Scientist: An arginine on one helix stands out among the leucines of this site, on a winged helix DNA-binding domain-containing protein from the Terrabacteria group. The binder is a nanobody, numbered sequentially along its chain and not by an antibody scheme.

The target sequence is: MLEPRFDTVIHAPVRLRICGLLNPVDRLDFSVLRTALDISDATLSKHLKTLINAGYVASTRAASTRRTDARRLTWLSLTANGRHAFDSHILALRIIAGDPGETSSQDHVATERNRTHEPR

The starting nanobody is: EVQLVESGGGLVQAGGSLRLFCAASGFTLRDYSLAWLRQAPGKRREWVALITKSDRTGYAKSVKDRFTISRDNAKNTVSLQMNSLKPEDTAIYFCAKLDFEPVLVLGSWGQGTQVTVSS

Structure prediction before any mutation:
């Protein structure tokens, strides 16, 4: 099953955020990811290369016009390994932070506390 | 409690327009980045549009120049204006709050609103 496992590739400020944005969707356009992160193209490309080399992110070419901007043609997604590694990493972080990490048996209630239950 | 409720979906002919709305309660919309996602039958869920806390916008290539995301902080709503609709735009559309960081809050999006574009 899912076991806590700290991952040094994912545990960088930018790469953690990249995985967080990719996790709820099947794929995400490069330009949207850059806008959400508010970082340079060069910085984003560097971190994506690291995640791709680790086997955690896949880039796929969308059917598109014959534009020369390769980044406009590229979709990004978490691989199955990437999703598993990200989920395991988040579980490990919960343990490190002193939260028993009870993701299945969360203690949130259907009242005002839910808006403050977020990991902040 | 935090809630996002989508509305405005429906059946529209190709080439037509539709405006989706997302009403937020339990939080101040101004303080967050917001997104529209969609999932077509038998297709993967995909990102559509994003608006950041500083009102910078991003669009999927397939909808750029046809869709416009905007927010109304006074009404605590975000909307998606969809023009020049195509059958490929048929999907359930979801509004999502990006919490302090770029992590979507799964409990903050509802059942979505269906958009059906007929040829």
């Amino acid at each position: 099953m899912l076991e806590p496992r700290f991952d040094t590739v994912i545990h960088a400020p930018v790469r953690l955020r990249i995985c967080g944005l990719l996790n709820p969707v099947d794929r995400l356009d490069f330009s949207v990811l850059r806008t959400a992160l508010d970082i340079s193209d060069a910085t984003l490309s560097k971190h994506l290369k690291t995640l791709i080399n680790a086997g955690y992110v896949a880039s796929t070419r969308a059917a598109s016009t014959r534009r020369t901007d390769a980044r406009r043609l590229t979709w990004l997604s978490l691989t199955a390994n990437g999703r598993h590694a990200f989920d395991s990493h988040i579980l490990a972080l919960r343990i490190i932070a002193g939260d028993p990490g009870e993701t299945s048996s969360q203690d949130h209630v259907a009242t005002e506390r839910n808006r403050t239950h977020e990991p902040r | 409690e935090v809630q996002l409720v989508e509305s405005g979906g429906g059946l529209v002919q190709a080439g037509g327009s539709l405006r989706l709305f997302c009403a937020a309660s339990g939080f101040t919309l101004r303080d967050y980045s917001l997104a529209w996602l969609r999932q077509a039958p038998g297709k993967r869920r995909e990102w559509v549009a994003l608006i950041t806390k500083s009102d910078r916008t991003g669009y999927a290539k397939s909808v750029k120049d046809r869709f416009t995301i905007s927010r109304d902080n006074a009404k605590n709503t975000v909307s998606l204006q969809m023009n020049s609709l195509k059958p490929e735009d048929t999907a359930i559309y979801f509004c999502a709050k990006l919490d302090f960081e770029p992590v979507l809050v799964l409990g903050s999006w509802g059942q979505g609103t269906q958009v059906t574009v007929s040829s």

Colleague: That is the target's Arg17. Every structure and change in binding here is computed, not measured. Each variant is compared with its parent, the best design up to that point.

Scientist: What happens with leucine 50 to tyrosine and glycine 58 to glutamine in the binder's CDR2 loop, plus glutamate 101 to phenylalanine in CDR3?

Colleague: Predicted affinity falls. All three substitutions add bulk, but neither this variant nor the starting design settles into a reliable position on the target, so no contact can be blamed.

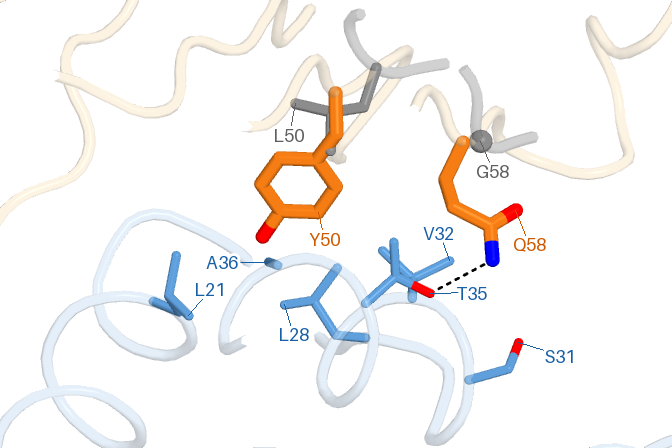
Leucine 50 to tyrosine and glycine 58 to glutamine near target Val32, Thr35 and Ala36, with old side chains gray, new ones orange and target residues blue. These views use one predicted model apiece and draw its polar contacts as dashes; only those that persist from model to model count as bonds in the text.

Scientist: And phenylalanine 100 to glutamine, in CDR3?

Colleague: Predicted affinity is about the same. The polar amide that replaces the ring finds no lasting partner. With the parent's placement so uncertain, this says little about what the ring could do in a defined interface.

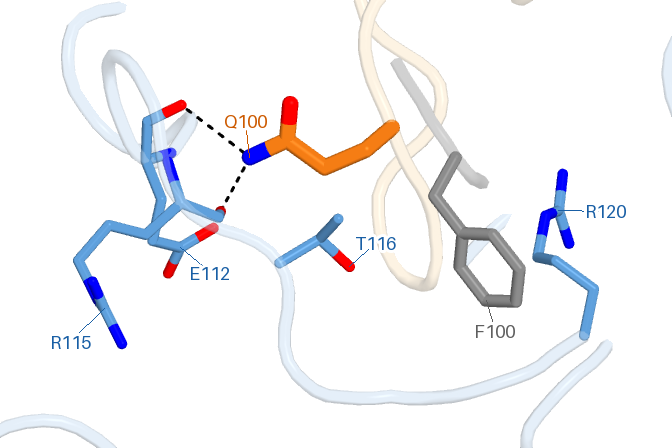
Phenylalanine 100 to glutamine, with target Glu112, Arg115, Thr116 and Arg120.

Scientist: How about leucine 50 to threonine and arginine 56 to glutamine in CDR2, with glutamate 101 to aspartate?

Colleague: That set is expected to reduce affinity. It shortens three side chains and removes a positive charge, but the binding geometry is too uncertain to show which matters.

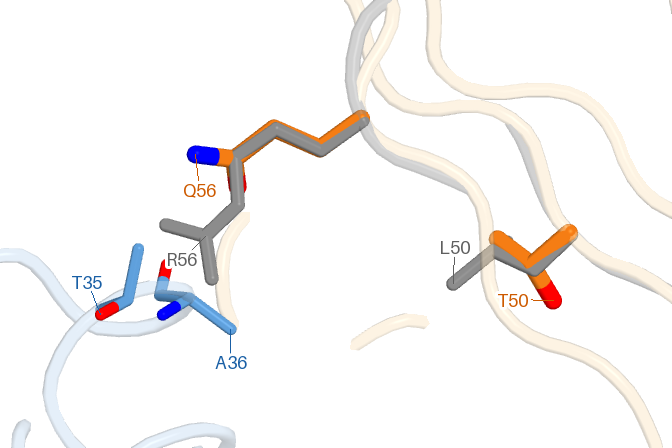
Leucine 50 to threonine and arginine 56 to glutamine near target Thr35 and Ala36, with the old binder overlaid on the new pose.

Scientist: What of tyrosine 59 to serine in CDR2, with valine 103 to tyrosine and valine 105 to tyrosine in CDR3?

Colleague: There is little change in predicted affinity. Removing one aromatic ring and adding two elsewhere still gives no dependable docking, and the starting design remains the parent.

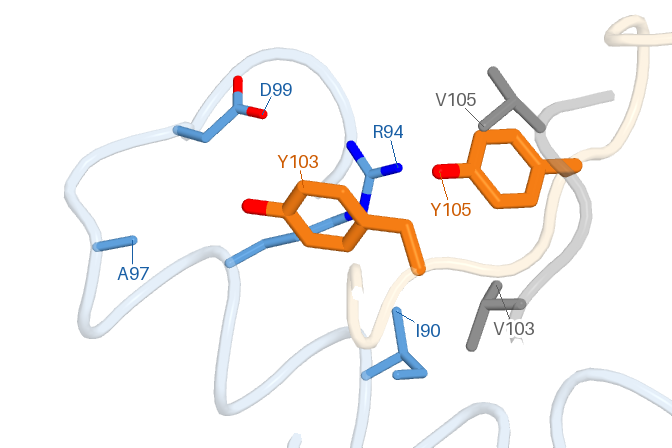
Valine 103 to tyrosine and valine 105 to tyrosine near target Ile90, Arg94 and Ala97, with the old binder overlaid on the new pose.

Scientist: What does glycine 107 to isoleucine do in CDR3?

Colleague: Predicted affinity rises, and this variant becomes the parent. The binder now has a defined pose, though its Ile107 only grazes the target's Gly20, Pro24 and Glu112. Such light contact seems too little to explain the gain. Replacing flexible glycine with a branched residue may instead restrict the loop to a useful shape.

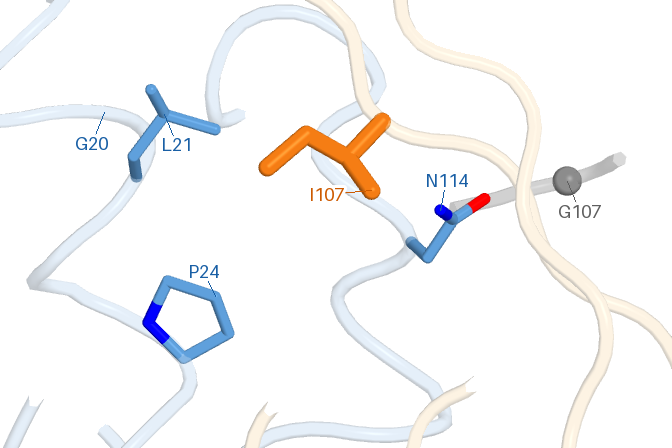
Glycine 107 to isoleucine near target Gly20, Leu21 and Pro24, with the old binder overlaid on the new pose.

Scientist: From there, what about leucine 50 to proline, glycine 58 to phenylalanine and tyrosine 59 to methionine?

Colleague: They are expected to reduce affinity, and the pose becomes uncertain again. In the parent, Leu50 rests against the target's Thr35 and Ala36, while Gly58 and Tyr59 skim the surface around target Val32. Proline could distort the binder's strand, or phenylalanine could crowd the target helix, but the effects cannot be separated.

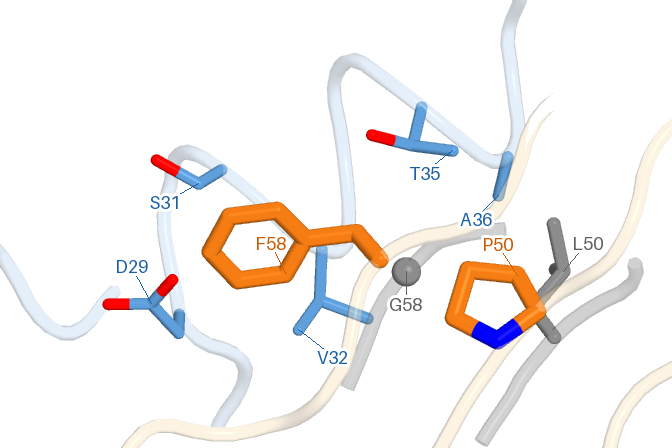
Leucine 50 to proline and glycine 58 to phenylalanine, with target Val32, Thr35 and Ala36.

Scientist: And arginine 56 to tyrosine, with leucine 104 to isoleucine and isoleucine 107 to leucine in CDR3?

Colleague: Predicted affinity falls, with no reliable docking left. The parent's Arg56 forms a salt bridge with target Asp38, which neutral tyrosine cannot reproduce. The other substitutions move a branch point, both at binder Leu104, which lies against target Ile90 and Leu93, and at the lightly engaged Ile107. Any of the three could contribute.

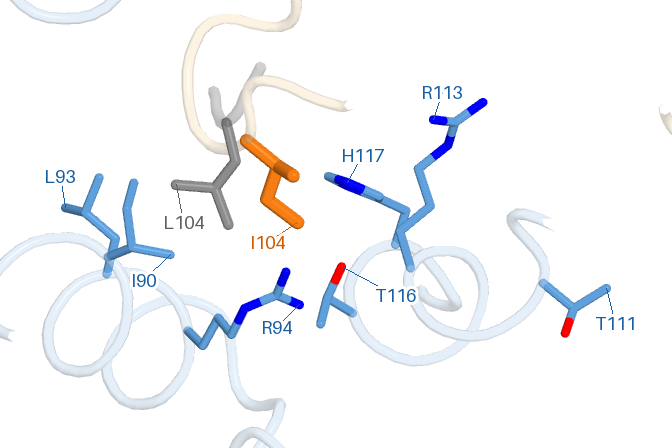
Leucine 104 to isoleucine, with target Ile90, Leu93 and Arg94.

Scientist: What about leucine 106 to valine, also in CDR3?

Colleague: Predicted affinity holds steady. Binder Leu106 has no persistent partner, and valine merely brushes Val109 in the target's tail, so there seems to be little packing to lose.

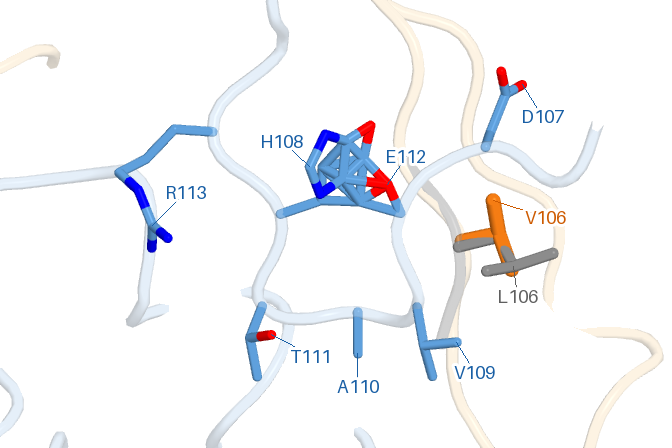
Leucine 106 to valine, with target His108, Val109 and Ala110.

Scientist: Suppose the variant has arginine 56 to glutamine, phenylalanine 100 to glutamate and leucine 106 to threonine.

Colleague: That is expected to reduce affinity, and the binder's placement becomes unclear. The parent's Phe100 lies against target Arg17 and Leu21, and its backbone hydrogen-bonds to that arginine. Glutamate might look like a good partner for arginine, but it lacks the ring's broad nonpolar face. Glutamine also gives up the charge that pairs with target Asp38, so there are at least two plausible causes.

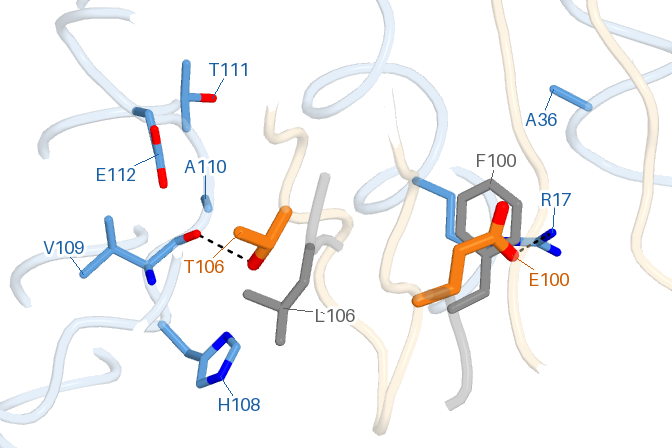
Phenylalanine 100 to glutamate and leucine 106 to threonine, with target Arg17, Ala36 and Val109.

Scientist: How do phenylalanine 100 to tryptophan, leucine 104 to tyrosine and leucine 106 to asparagine fare?

Colleague: They leave predicted affinity roughly level. Tryptophan still covers target Arg17 and Leu21, tyrosine keeps target Ile90 but not Leu93, and asparagine stays unengaged. Binder position 100 appears to tolerate a larger aromatic ring, at least in this company.

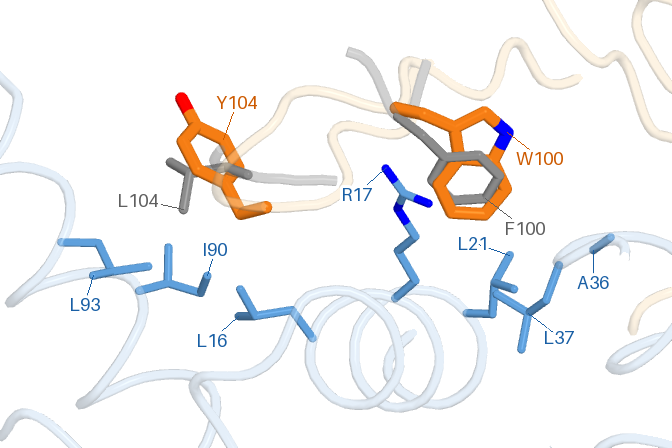
Leucine 104 to tyrosine and phenylalanine 100 to tryptophan, with target Arg17, Leu21 and Ile90.

Scientist: And leucine 104 to tyrosine alone?

Colleague: Predicted affinity hardly moves. The side chain trades the target's Ile90 and Leu93 for its Val109, and the binder's framework Trp109 loses contact with target Pro24. The contacts don't show why those losses cost so little.

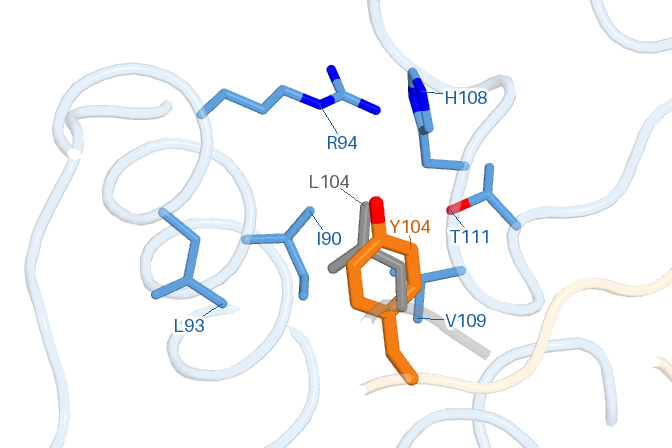
Leucine 104 to tyrosine, with target Ile90, Leu93 and Val109.

Scientist: What comes of glycine 58 to alanine, valine 105 to leucine and leucine 106 to phenylalanine?

Colleague: No clear change in affinity is expected. Alanine's methyl group fits against target Val32 and Thr35, which glycine scarcely reaches. Binder Leu105 meets target Gly20 and Leu21, whereas valine meets Arg17, and phenylalanine just grazes target Ala110. Meanwhile binder Leu104 loses target Ile90, so gains and losses may cancel.

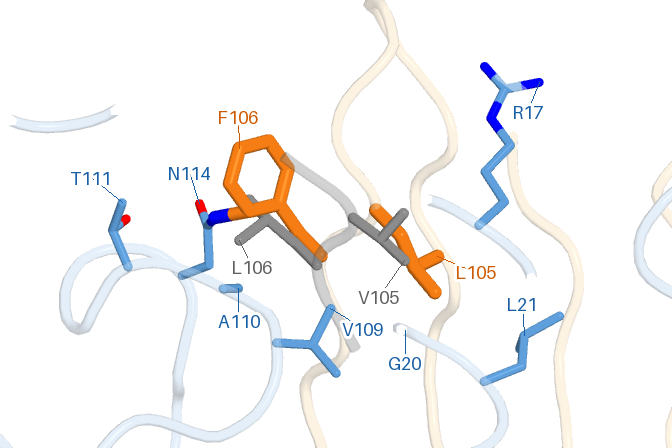
Valine 105 to leucine and leucine 106 to phenylalanine, with target Arg17, Gly20, Leu21 and Ala110.

Scientist: What about leucine 104 to glutamine?

Colleague: Predicted affinity stays much as it is. The pose shifts, and the polar glutamine gives up target Ile90 and Leu93 without a stable replacement. That suggests this hydrophobic contact is dispensable in the current parent.

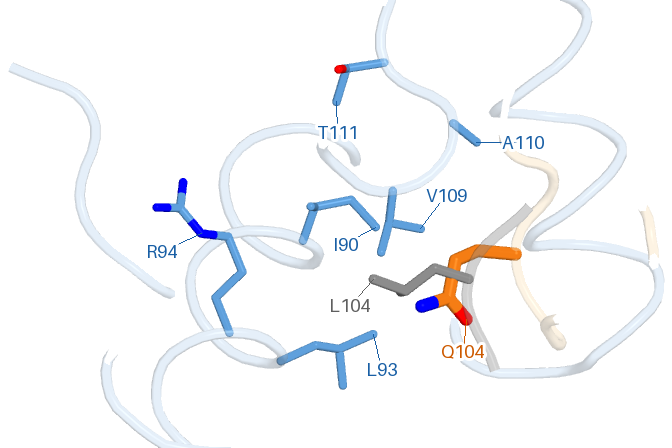
Leucine 104 to glutamine, with target Ile90, Leu93 and Arg94.

Scientist: And glycine 58 to alanine together with leucine 104 to tyrosine?

Colleague: The pair is expected to enhance affinity, and both substitutions pass into the new parent. The pose shifts, with binder Ala58 nestling against target Val32 and Thr35, and binder Tyr104 lying on target Leu16 and Ile90. Since the tyrosine alone is neutral, the added methyl seems to make the difference here. Alanine brings no net gain in its earlier combination, however, so the two may depend on each other.

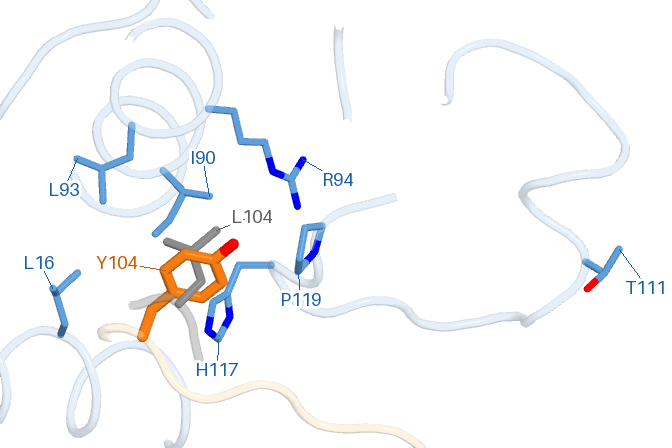
Leucine 104 to tyrosine, with target Leu16, Ile90 and Leu93.

Scientist: What happens with arginine 56 to lysine, plus proline 102 to glycine and valine 105 to leucine in CDR3?

Colleague: Predicted affinity rises, and all three are carried forward. Lysine keeps the salt bridge to target Asp38 without arginine's close approach to target Arg34, which may ease repulsion. Glycine preserves proline's backbone hydrogen bond to target Arg17. Leucine covers target Gly20 and Leu21 but drops valine's contact with Arg17, and the binder's framework Trp47 gains target Pro24. No single substitution can take the credit.

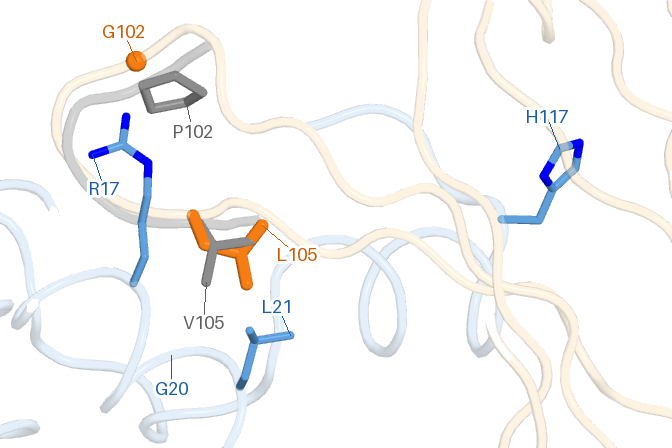
Valine 105 to leucine and proline 102 to glycine, with target Arg17, Gly20 and Leu21.

Scientist: How about serine 33 to threonine in CDR1, with aspartate 55 to glycine and threonine 57 to leucine in CDR2?

Colleague: Here predicted affinity falls. Binder positions 33 and 55 have no stable partner before or after, and 57 only skims target Thr35. Elsewhere, binder Tyr104 loses target Ile90, although binder Arg45 and Trp109 pick up target Glu112 and binder Leu105 reaches target Arg17. The harm seems indirect, and new contacts evidently don't guarantee a gain.

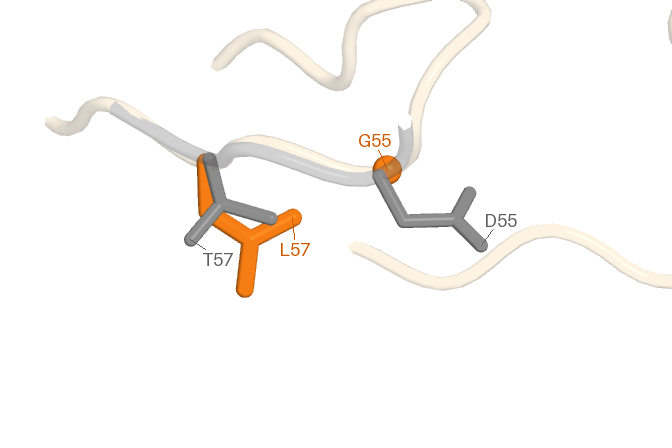
Threonine 57 to leucine and aspartate 55 to glycine, with no target residue near enough to draw.

Scientist: What does phenylalanine 100 to lysine do?

Colleague: It is expected to reduce affinity sharply. Both the packing and the backbone hydrogen bond with target Arg17 disappear. The pose shifts, separating binder Trp47 from target Pro24 and binder Thr52 from target Thr35. A flexible, positive side chain is probably a poor replacement for a ring beside arginine. Glutamine's harmlessness here earlier may reflect its lack of charge, or a parent with no defined interface to lose.

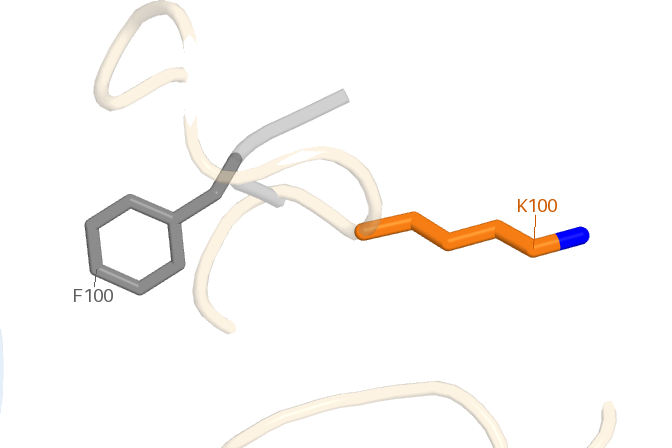
Phenylalanine 100 to lysine, with the old binder overlaid on the new pose and no target residue near enough to draw.

Scientist: And aspartate 55 to glycine and threonine 57 to leucine, with leucine 106 to threonine?

Colleague: Predicted affinity rises, and the three are kept. The contacts don't explain it: binder positions 55 and 106 remain unengaged, 57 still just brushes target Thr35, and binder Trp47 loses target Pro24. The same CDR2 pair accompanies a predicted loss earlier, so the difference lies in keeping the binder's Ser33, adding its Thr106, or both.

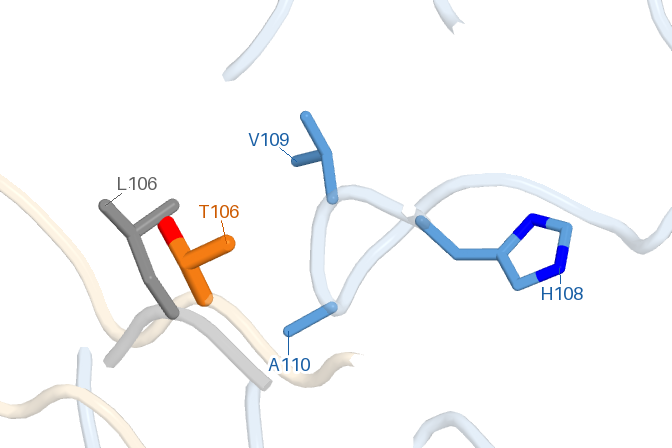
Leucine 106 to threonine, with target His108, Val109 and Ala110.

Scientist: Which design comes out best overall?

Colleague: That variant does. Its predicted affinity is far above the starting design's, though confidence in the modelled interface is only moderate. It carries Gly55, Lys56, Leu57 and Ala58 in CDR2, and Gly102, Tyr104, Leu105, Thr106 and Ile107 in CDR3.

Its sequence is: EVQLVESGGGLVQAGGSLRLFCAASGFTLRDYSLAWLRQAPGKRREWVALITKSGKLAYAKSVKDRFTISRDNAKNTVSLQMNSLKPEDTAIYFCAKLDFEGVYLTISWGQGTQVTVSS

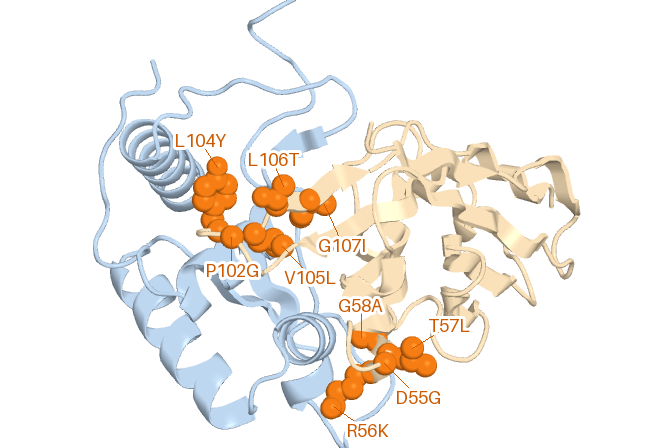
The whole final complex, with the target pale blue, the binder pale orange and side chains that differ from the start as orange spheres.

Scientist: So what does this target want from a binder?

Colleague: In CDR3, the predictions favor an aromatic residue at 100 against target Arg17, with a backbone hydrogen bond alongside. They also favor isoleucine at 107, perhaps for loop shape. In combination with other substitutions, tyrosine suits 104 against target Ile90, and leucine suits 105 over target Gly20 and Leu21.

In CDR2, they favor a positive charge at 56 for target Asp38 and a small nonpolar side chain at 58 for target Val32 and Thr35, with binder Leu50 and Thr52 along the same helix. The framework contributes too, though no variant tests it: Arg44 pairs with target Asp26, Trp47 lies on target Leu21, Val25 and Leu28, and Trp109 meets target Pro24.

The clearest thing to avoid is lysine at binder position 100. Removing the charge at 56, replacing Leu50 or placing a bulky residue at 58 also goes with lower predicted affinity, although those warnings come only from combined substitutions.